Biochemist: Which surface of the target, a bacterial acylphosphatase, does this nanobody cover? Both chains are numbered sequentially, without an antibody numbering scheme.

Target: MAAIIARRFLISGRVQGVFFRWFAKERADSLSLKGWVCNLPDGKVEVWAEGEEDKIRELRSHLQQGPPEAYVTSVQETEEEPRRIYTNFSISHFYR

Starting nanobody: QVQLVESGGGLVQAGGSLRLSCAASGFTLSKRYTAWYRQAPGKEREWVAAIGARLGLTRYADSVKGRFTISRDNAKNTVYLQMNSLKPEDTAVYYCNVVERLSDDYFRPYWGQGTQVTVSA

Folding the sequences together gives this model.
Amino acid sequence: MAAIIARRFLISGRVQGVFFRWFAKERADSLSLKGWVCNLPDGKVEVWAEGEEDKIRELRSHLQQGPPEAYVTSVQETEEEPRRIYTNFSISHFYR
Amino acid sequence: QVQLVESGGGLVQAGGSLRLSCAASGFTLSKRYTAWYRQAPGKEREWVAAIGARLGLTRYADSVKGRFTISRDNAKNTVYLQMNSLKPEDTAVYYCNVVERLSDDYFRPYWGQGTQVTVSA
């Protein structure tokens, strides 16, 4: 059984208003990851992802690239405990 | 009624070229995020190329960079994927995805039916 891990990503740069949340959701869905993505008030994007470690690593690579017209200056990654409550990957209306 | 129709797929020998089209009706493609995806049998859907909504800047997957070109013709309401130097590993069903931002937090995706590309050795 592959271990399920959780990661929180904080993405900085010109990352809002460029379809970043859609990009993140589509990539996470294709990787069978669960969690959420949201815009933060300070202009950053935050991602919570749960799933297999190799798939989360692949997601991180996509987040560092970003969609067209995004300019990613950093991706801060934090280890977290899986919450195991998510059934899909969603664009969140509520901050966390 | 919104429709996306892909066309231009087919069988081609390695090293050849194809141009895929994604024609939209029922809405306009200008100022909308558009991407091409592909899916080979038994594999996960793979993002290939995208063109941005506002500036029309492009981005490509590493596996196709330098060989494929995405473009948008607003007058014809069509997005293209020019595929050059095709390889057998490019064999897949190619899908057009257009995304409409309806509000700050709500995105509406549209998908075409797909077009088959087969590259023989």
């Amino acid at each position: 059984m592959a271990a399920i891990i959780a990661r929180r990503f904080l993405i900085s740069g010109r990352v809002q208003g460029v379809f970043f949340r859609w990009f993140a959701k589509e990539r996470a869905d294709s990787l069978s990851l669960k969690g959420w993505v949201c815009n933060l008030p300070d202009g950053k994007v935050e991602v919570w992802a749960e799933g297999e470690e190799d798939k989360i690593r692949e997601l991180r690579s996509h987040l560092q690239q970003g969609p067209p017209e995004a300019y990613v200056t950093s991706v801060q990654e934090t280890e977290e405990e899986p919450r195991r409550i998510y059934t899909n990957f969603s664009i969140s209306h509520f901050y966390r | 009624q919104v429709q996306l129709v892909e066309s231009g797929g087919g069988l081609v020998q390695a090293g050849g070229s194809l141009r895929l089209s994604c024609a939209a009706s029922g809405f306009t493609l200008s100022k909308r995020y558009t991407a091409w995806y592909r899916q080979a049998p038994g594999k996960e859907r793979e993002w290939v190329a995208a063109i941005g909504a506002r500036l029309g800047l492009t981005r490509y997957a590493d596996s196709v960079k330098g060989r494929f070109t995405i473009s948008r013709d607003n007058a014809k309401n069509t997005v293209y994927l020019q595929m050059n130097s095709l390889k057998p590993e490019d064999t897949a069903v190619y899908y057009c995805n257009v995304v409409e931002r309806l509000s700050d937090d709500y995105f509406r995706p549209y998908w075409g039916q797909g077009t088959q590309v087969t590259v023989s050795a």

Structural biologist: It covers a helix bearing the target's R21, W22, E26 and R27, the adjoining F19, the Q65 to E69 stretch, and I91 and H93 near the C-terminus. Every structure and effect on binding here is predicted, not measured.

Biochemist: The first edit is R101->D in the binder's CDR3. That arginine rests against the target's F19, close to the like-charged R21.

Structural biologist: Predicted affinity increases, and this mutant becomes the parent. D101 still meets F19, and relief of repulsion with R21 probably helps. Elsewhere, the binder's R45 gains contacts with the target's E26, R27 and S30, while its D104 lets go of R21.

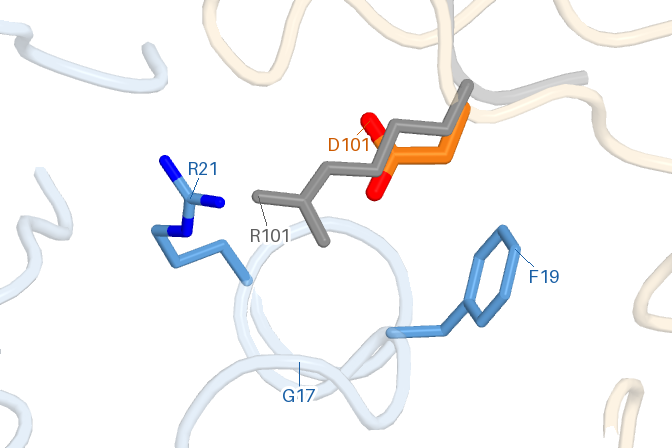
R101->D beside the target's F19 and R21, with the old side chain gray, the new one orange and target residues blue. These views use one predicted model apiece and draw its polar contacts as dashes; the text counts only contacts that most of the models share.

Biochemist: What about L57->F, N97->R and P109->K? L57, in CDR2, contacts the target's E69; in CDR3, N97 hydrogen-bonds to the target's W22 and P109 lies against it.

Structural biologist: Together they are predicted to destabilize the complex severely, leaving no reliable binding mode. Two new charges beside W22 may be responsible, but the edits cannot be separated.

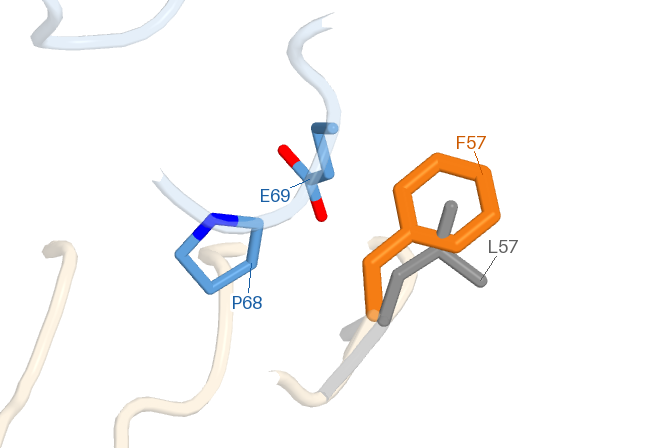
L57->F overlaid on the parent's pose, near the target's P68 and E69.

Biochemist: Next come G52->N, D101->A and D105->Y. G52, in CDR2, grazes the target's P68 and E69, D101 touches F19, and D105 forms a salt bridge with R21.

Structural biologist: This is expected to be a much weaker binder, and its placement is uncertain. Crowding at position 52 or the lost salt bridge could contribute.

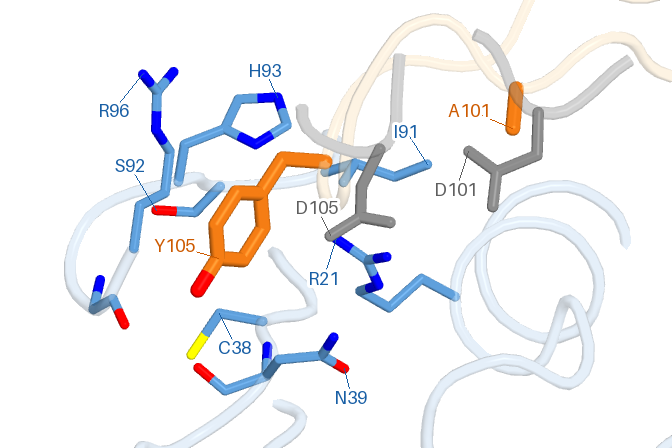
D105->Y and D101->A overlaid on the parent's pose, near the target's R21, I91 and H93.

Biochemist: And Y33->M alone? This CDR1 tyrosine nestles against the target's F19, W22 and P68.

Structural biologist: Predicted affinity decreases sharply, and no convincing complex emerges. Methionine is hydrophobic, but presumably cannot replace a flat ring among those three target rings.

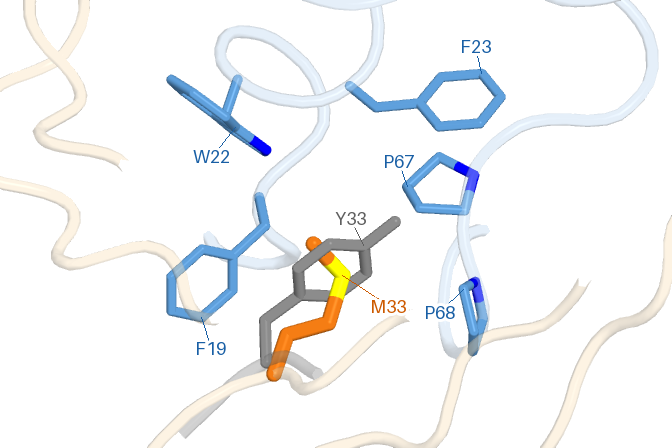
Y33->M overlaid on the parent's pose, by the target's F19, W22 and P68.

Biochemist: Take L57->S, D101->Q and D105->T, where the old residues contact the target's E69, F19 and R21, respectively.

Structural biologist: The combination is predicted to stabilize the complex, so all three carry forward. S57 and Q101 keep their partners. T105 gives up the salt bridge, settling against the target's I91 and H93 and hydrogen-bonding to H93, while the binder's D104 regains its bridge to R21. One acid may be enough for R21, though no single edit can take the credit.

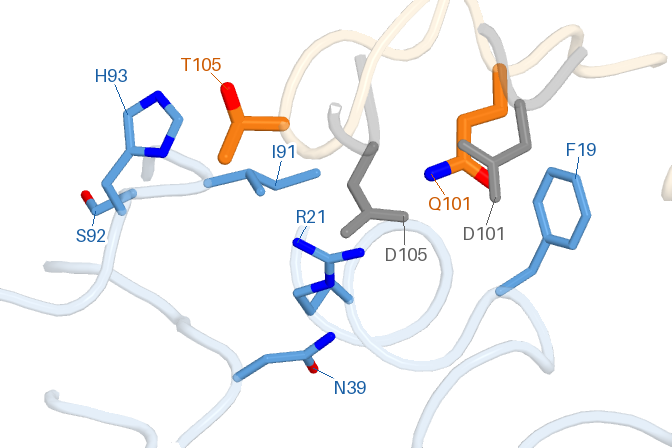
D105->T and D101->Q with the target's F19, R21, I91 and H93.

Biochemist: How do G52->V and D104->W fare? G52 skims the target's P68 and E69, and D104 holds R21 through a salt bridge and a backbone hydrogen bond.

Structural biologist: The pair is predicted to be very harmful. V52 presses on P68 and E69, and W104 reaches H93 and keeps the backbone bond, but the salt bridge is gone. The binder also loses its Y33 contact with P68, A53 contact with F19 and R54 backbone bond to E69, which suggests that valine pushes CDR2 out of place.

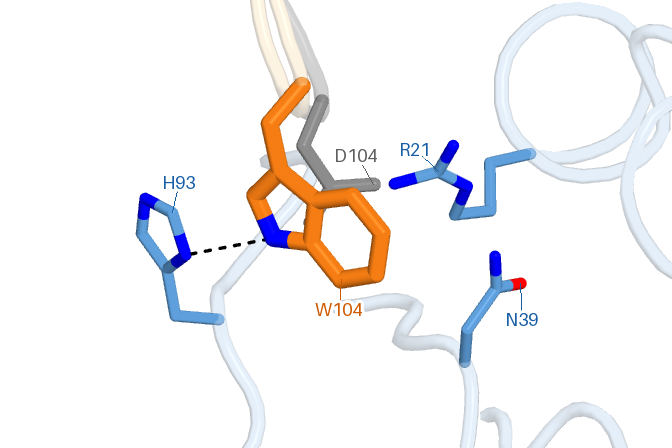
D104->W near the target's R21, N39 and H93.

Biochemist: Consider G52->D with N97->D. In this parent both touch the target only lightly, G52 at P68 and E69, and N97 at W22.

Structural biologist: A large decrease in affinity is predicted, with no dependable pose. Either acid could be at fault, since the target's E69 and E26 already make this surface acidic.

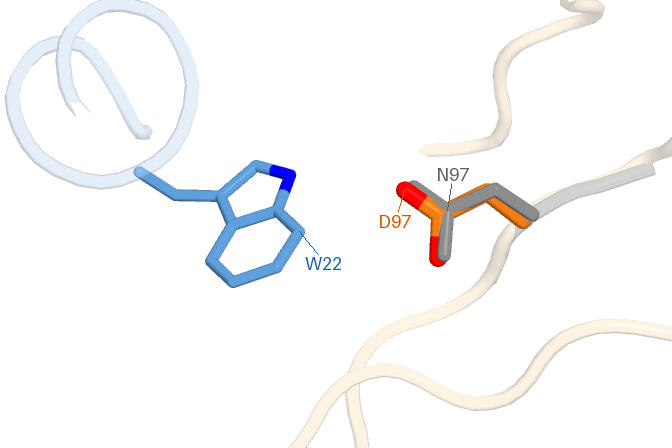
N97->D overlaid on the parent's pose, next to the target's W22.

Biochemist: What of K31->G, at a CDR1 position with no lasting target contact?

Structural biologist: It is predicted to be harmless but no gain, so the parent stays. Glycine makes no steady contact either, which likely explains the tolerance. The binder's R59 loses hydrogen bonds to the target's Q65 and P67 backbone without evident cost.

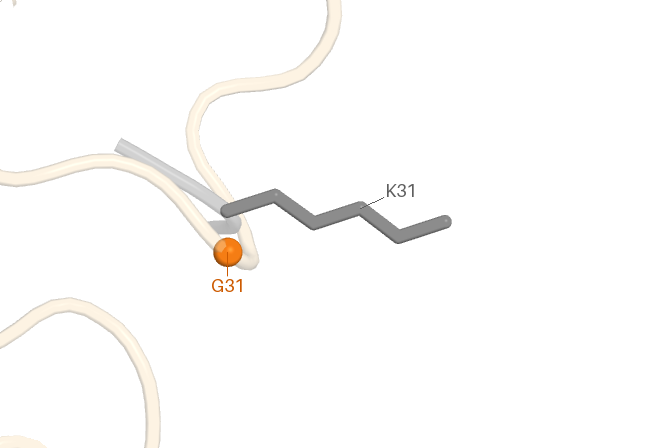
K31->G, with no target residue close enough to be drawn.

Biochemist: And N97->E by itself, replacing the asparagine that brushes the target's W22?

Structural biologist: Expect a far weaker binder; the prediction finds no trustworthy arrangement. Glutamate might repel the target's E26, but mutants containing arginine or aspartate here also fared badly, so the site may dislike any charge.

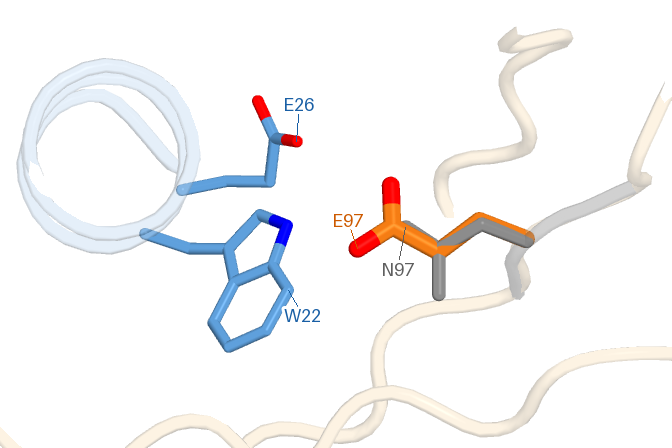
N97->E overlaid on the parent's pose, near the target's W22 and E26.

Biochemist: Now G52->S, R54->H and P109->H. G52 skirts the target's P68 and E69, R54 bonds to E69 through its backbone, and P109 leans on W22.

Structural biologist: These are predicted to destabilize the complex greatly, and the nanobody has no clear position. Even serine may be too big at 52, or losing proline may loosen CDR3.

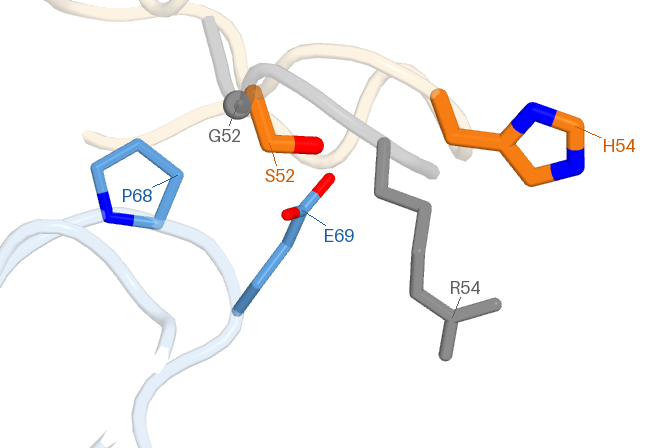
G52->S and R54->H overlaid on the parent's pose, by the target's P68 and E69.

Biochemist: What happens with Y33->R, S57->I and T105->D? Y33 meets the target's F19, W22 and P68, S57 meets E69, and T105 meets I91 and H93.

Structural biologist: Predicted affinity decreases steeply, again without a credible pose. Losing the tyrosine ring is the likeliest cause, given the methionine result, though the other edits may contribute.

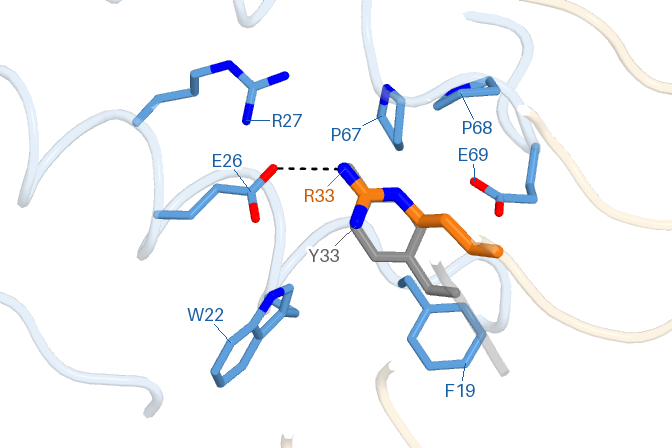
Y33->R among the target's F19, W22, E26 and P68.

Biochemist: How about G52->R alone, at that glancing contact with the target's P68 and E69?

Structural biologist: It is predicted to be strongly harmful. Arginine does contact F19, P68 and E69, even forming a salt bridge with E69. Yet the binder's Y33, A53 and R54 lose the same contacts as in the valine mutant. Apparently the loop needs glycine to sit close, and a new salt bridge cannot compensate.

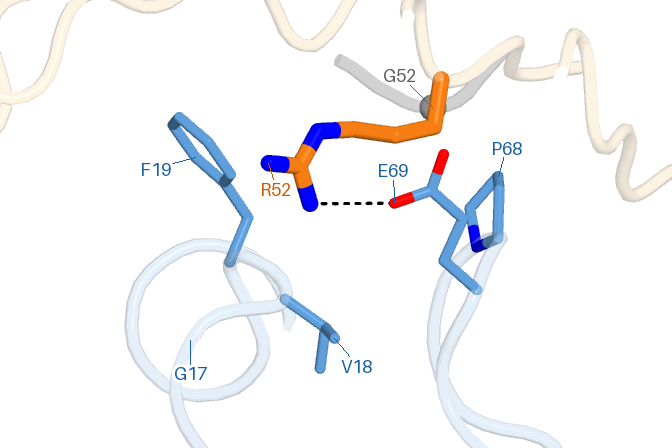
G52->R with the target's F19, P68 and E69.

Biochemist: Then I51->V and T58->L, two CDR2 residues that only just reach the target's P68?

Structural biologist: This mutant is expected to be a stronger binder and becomes the parent. V51 still grazes P68, and L58 has no steady target contact. The binder's R45 now packs against the target's E26, while its Y37 loses a hydrogen bond there. These contacts do not really explain the gain.

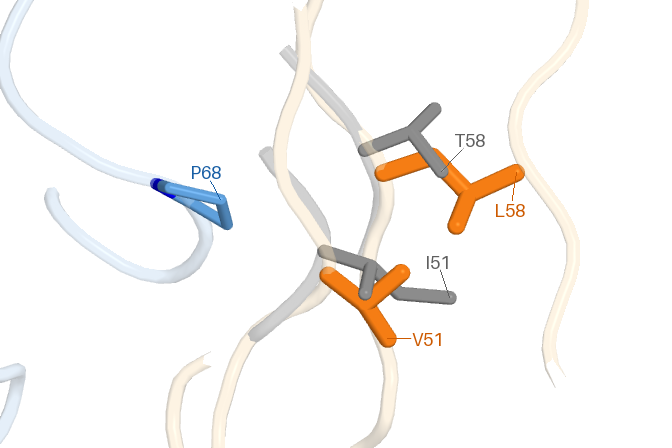
I51->V and T58->L near the target's P68.

Biochemist: What does Y33->V do where the tyrosine meets the target's F19, W22 and P68?

Structural biologist: Predicted affinity decreases a great deal, and no pose is well supported. Valine is probably too short to span those residues, and like methionine and arginine it lacks an aromatic ring.

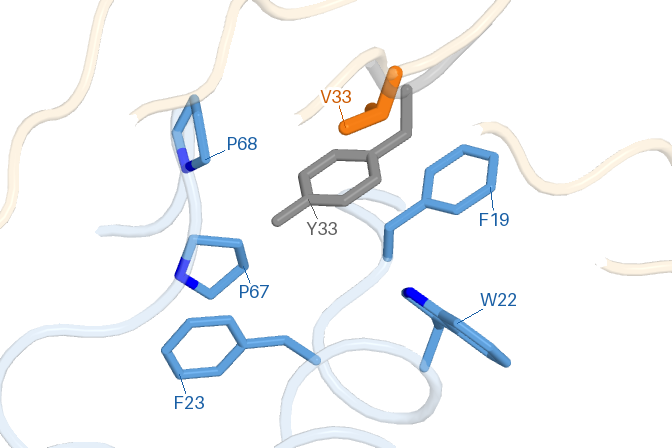
Y33->V overlaid on the parent's pose, by the target's F19, W22 and P68.

Biochemist: And S57->A? In this parent, serine lies against the target's E69 and hydrogen-bonds to it through the backbone.

Structural biologist: Predicted affinity is essentially unchanged, so serine stays. Alanine keeps both contacts, suggesting that the hydroxyl is dispensable.

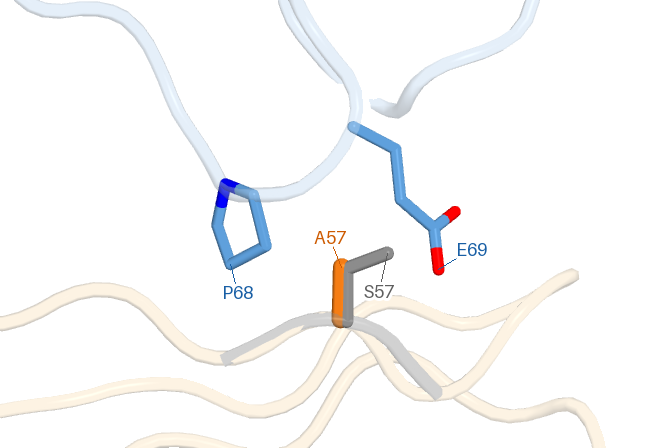
S57->A beside the target's P68 and E69.

Biochemist: What about A53->G, L58->T and T105->D? A53 touches the target's F19, L58 has no steady partner, and T105 contacts I91 and H93.

Structural biologist: The set is predicted to be markedly destabilizing. G53 leaves F19 and scarcely reaches E69, while T58 grazes P68. D105 bridges to R21 and keeps H93 but loses I91. The lost nonpolar packing may outweigh the added salt bridge, though no edit is isolated.

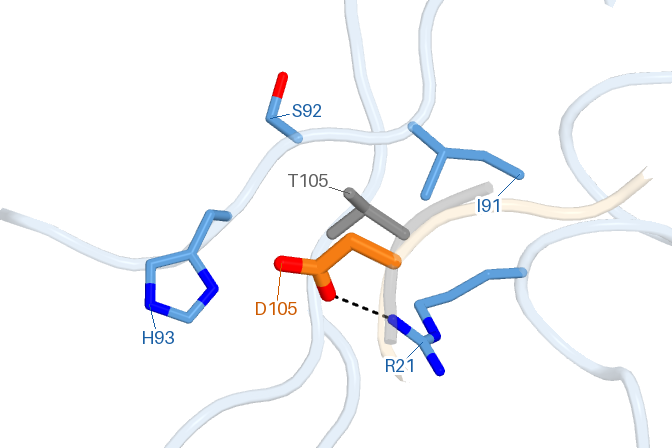
T105->D with the target's R21, I91 and H93.

Biochemist: Which design is best overall?

Structural biologist: The one carrying I51->V, L57->S, T58->L, R101->Q and D105->T. It is expected to be a much stronger binder than the start, with a confidently predicted interface.

Final nanobody: QVQLVESGGGLVQAGGSLRLSCAASGFTLSKRYTAWYRQAPGKEREWVAAVGARLGSLRYADSVKGRFTISRDNAKNTVYLQMNSLKPEDTAVYYCNVVEQLSDTYFRPYWGQGTQVTVSA

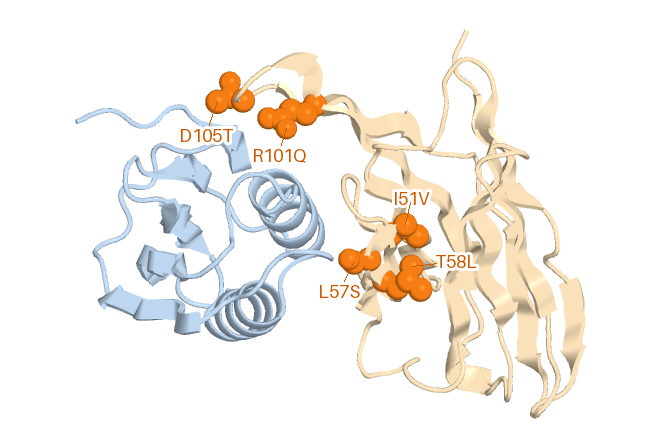
The final complex, target pale blue and binder pale orange, with side chains that differ from the start as orange spheres.

Biochemist: So what does this target want from a binder?

Structural biologist: The predictions favor covering the target's F19, W22 and P68 with an aromatic ring at binder position 33, supported by nonpolar A53, V99, F107 and P109. They favor glycine at 52, letting the backbone of binder residues 54 to 57 hydrogen-bond to the target's E69, with a small residue sufficient at 57. The binder's R59 engages the backbone around the target's P67, and its framework R45 and E44 pair with the target's E26 and K55.

Near the target's R21, the favored arrangement is an acid at binder position 104, neutral glutamine at 101, and threonine at 105 against the target's I91 and H93. The predictions argue against arginine at 101, charge at 97, losing the ring at 33, and any side chain at 52, even one offering a salt bridge.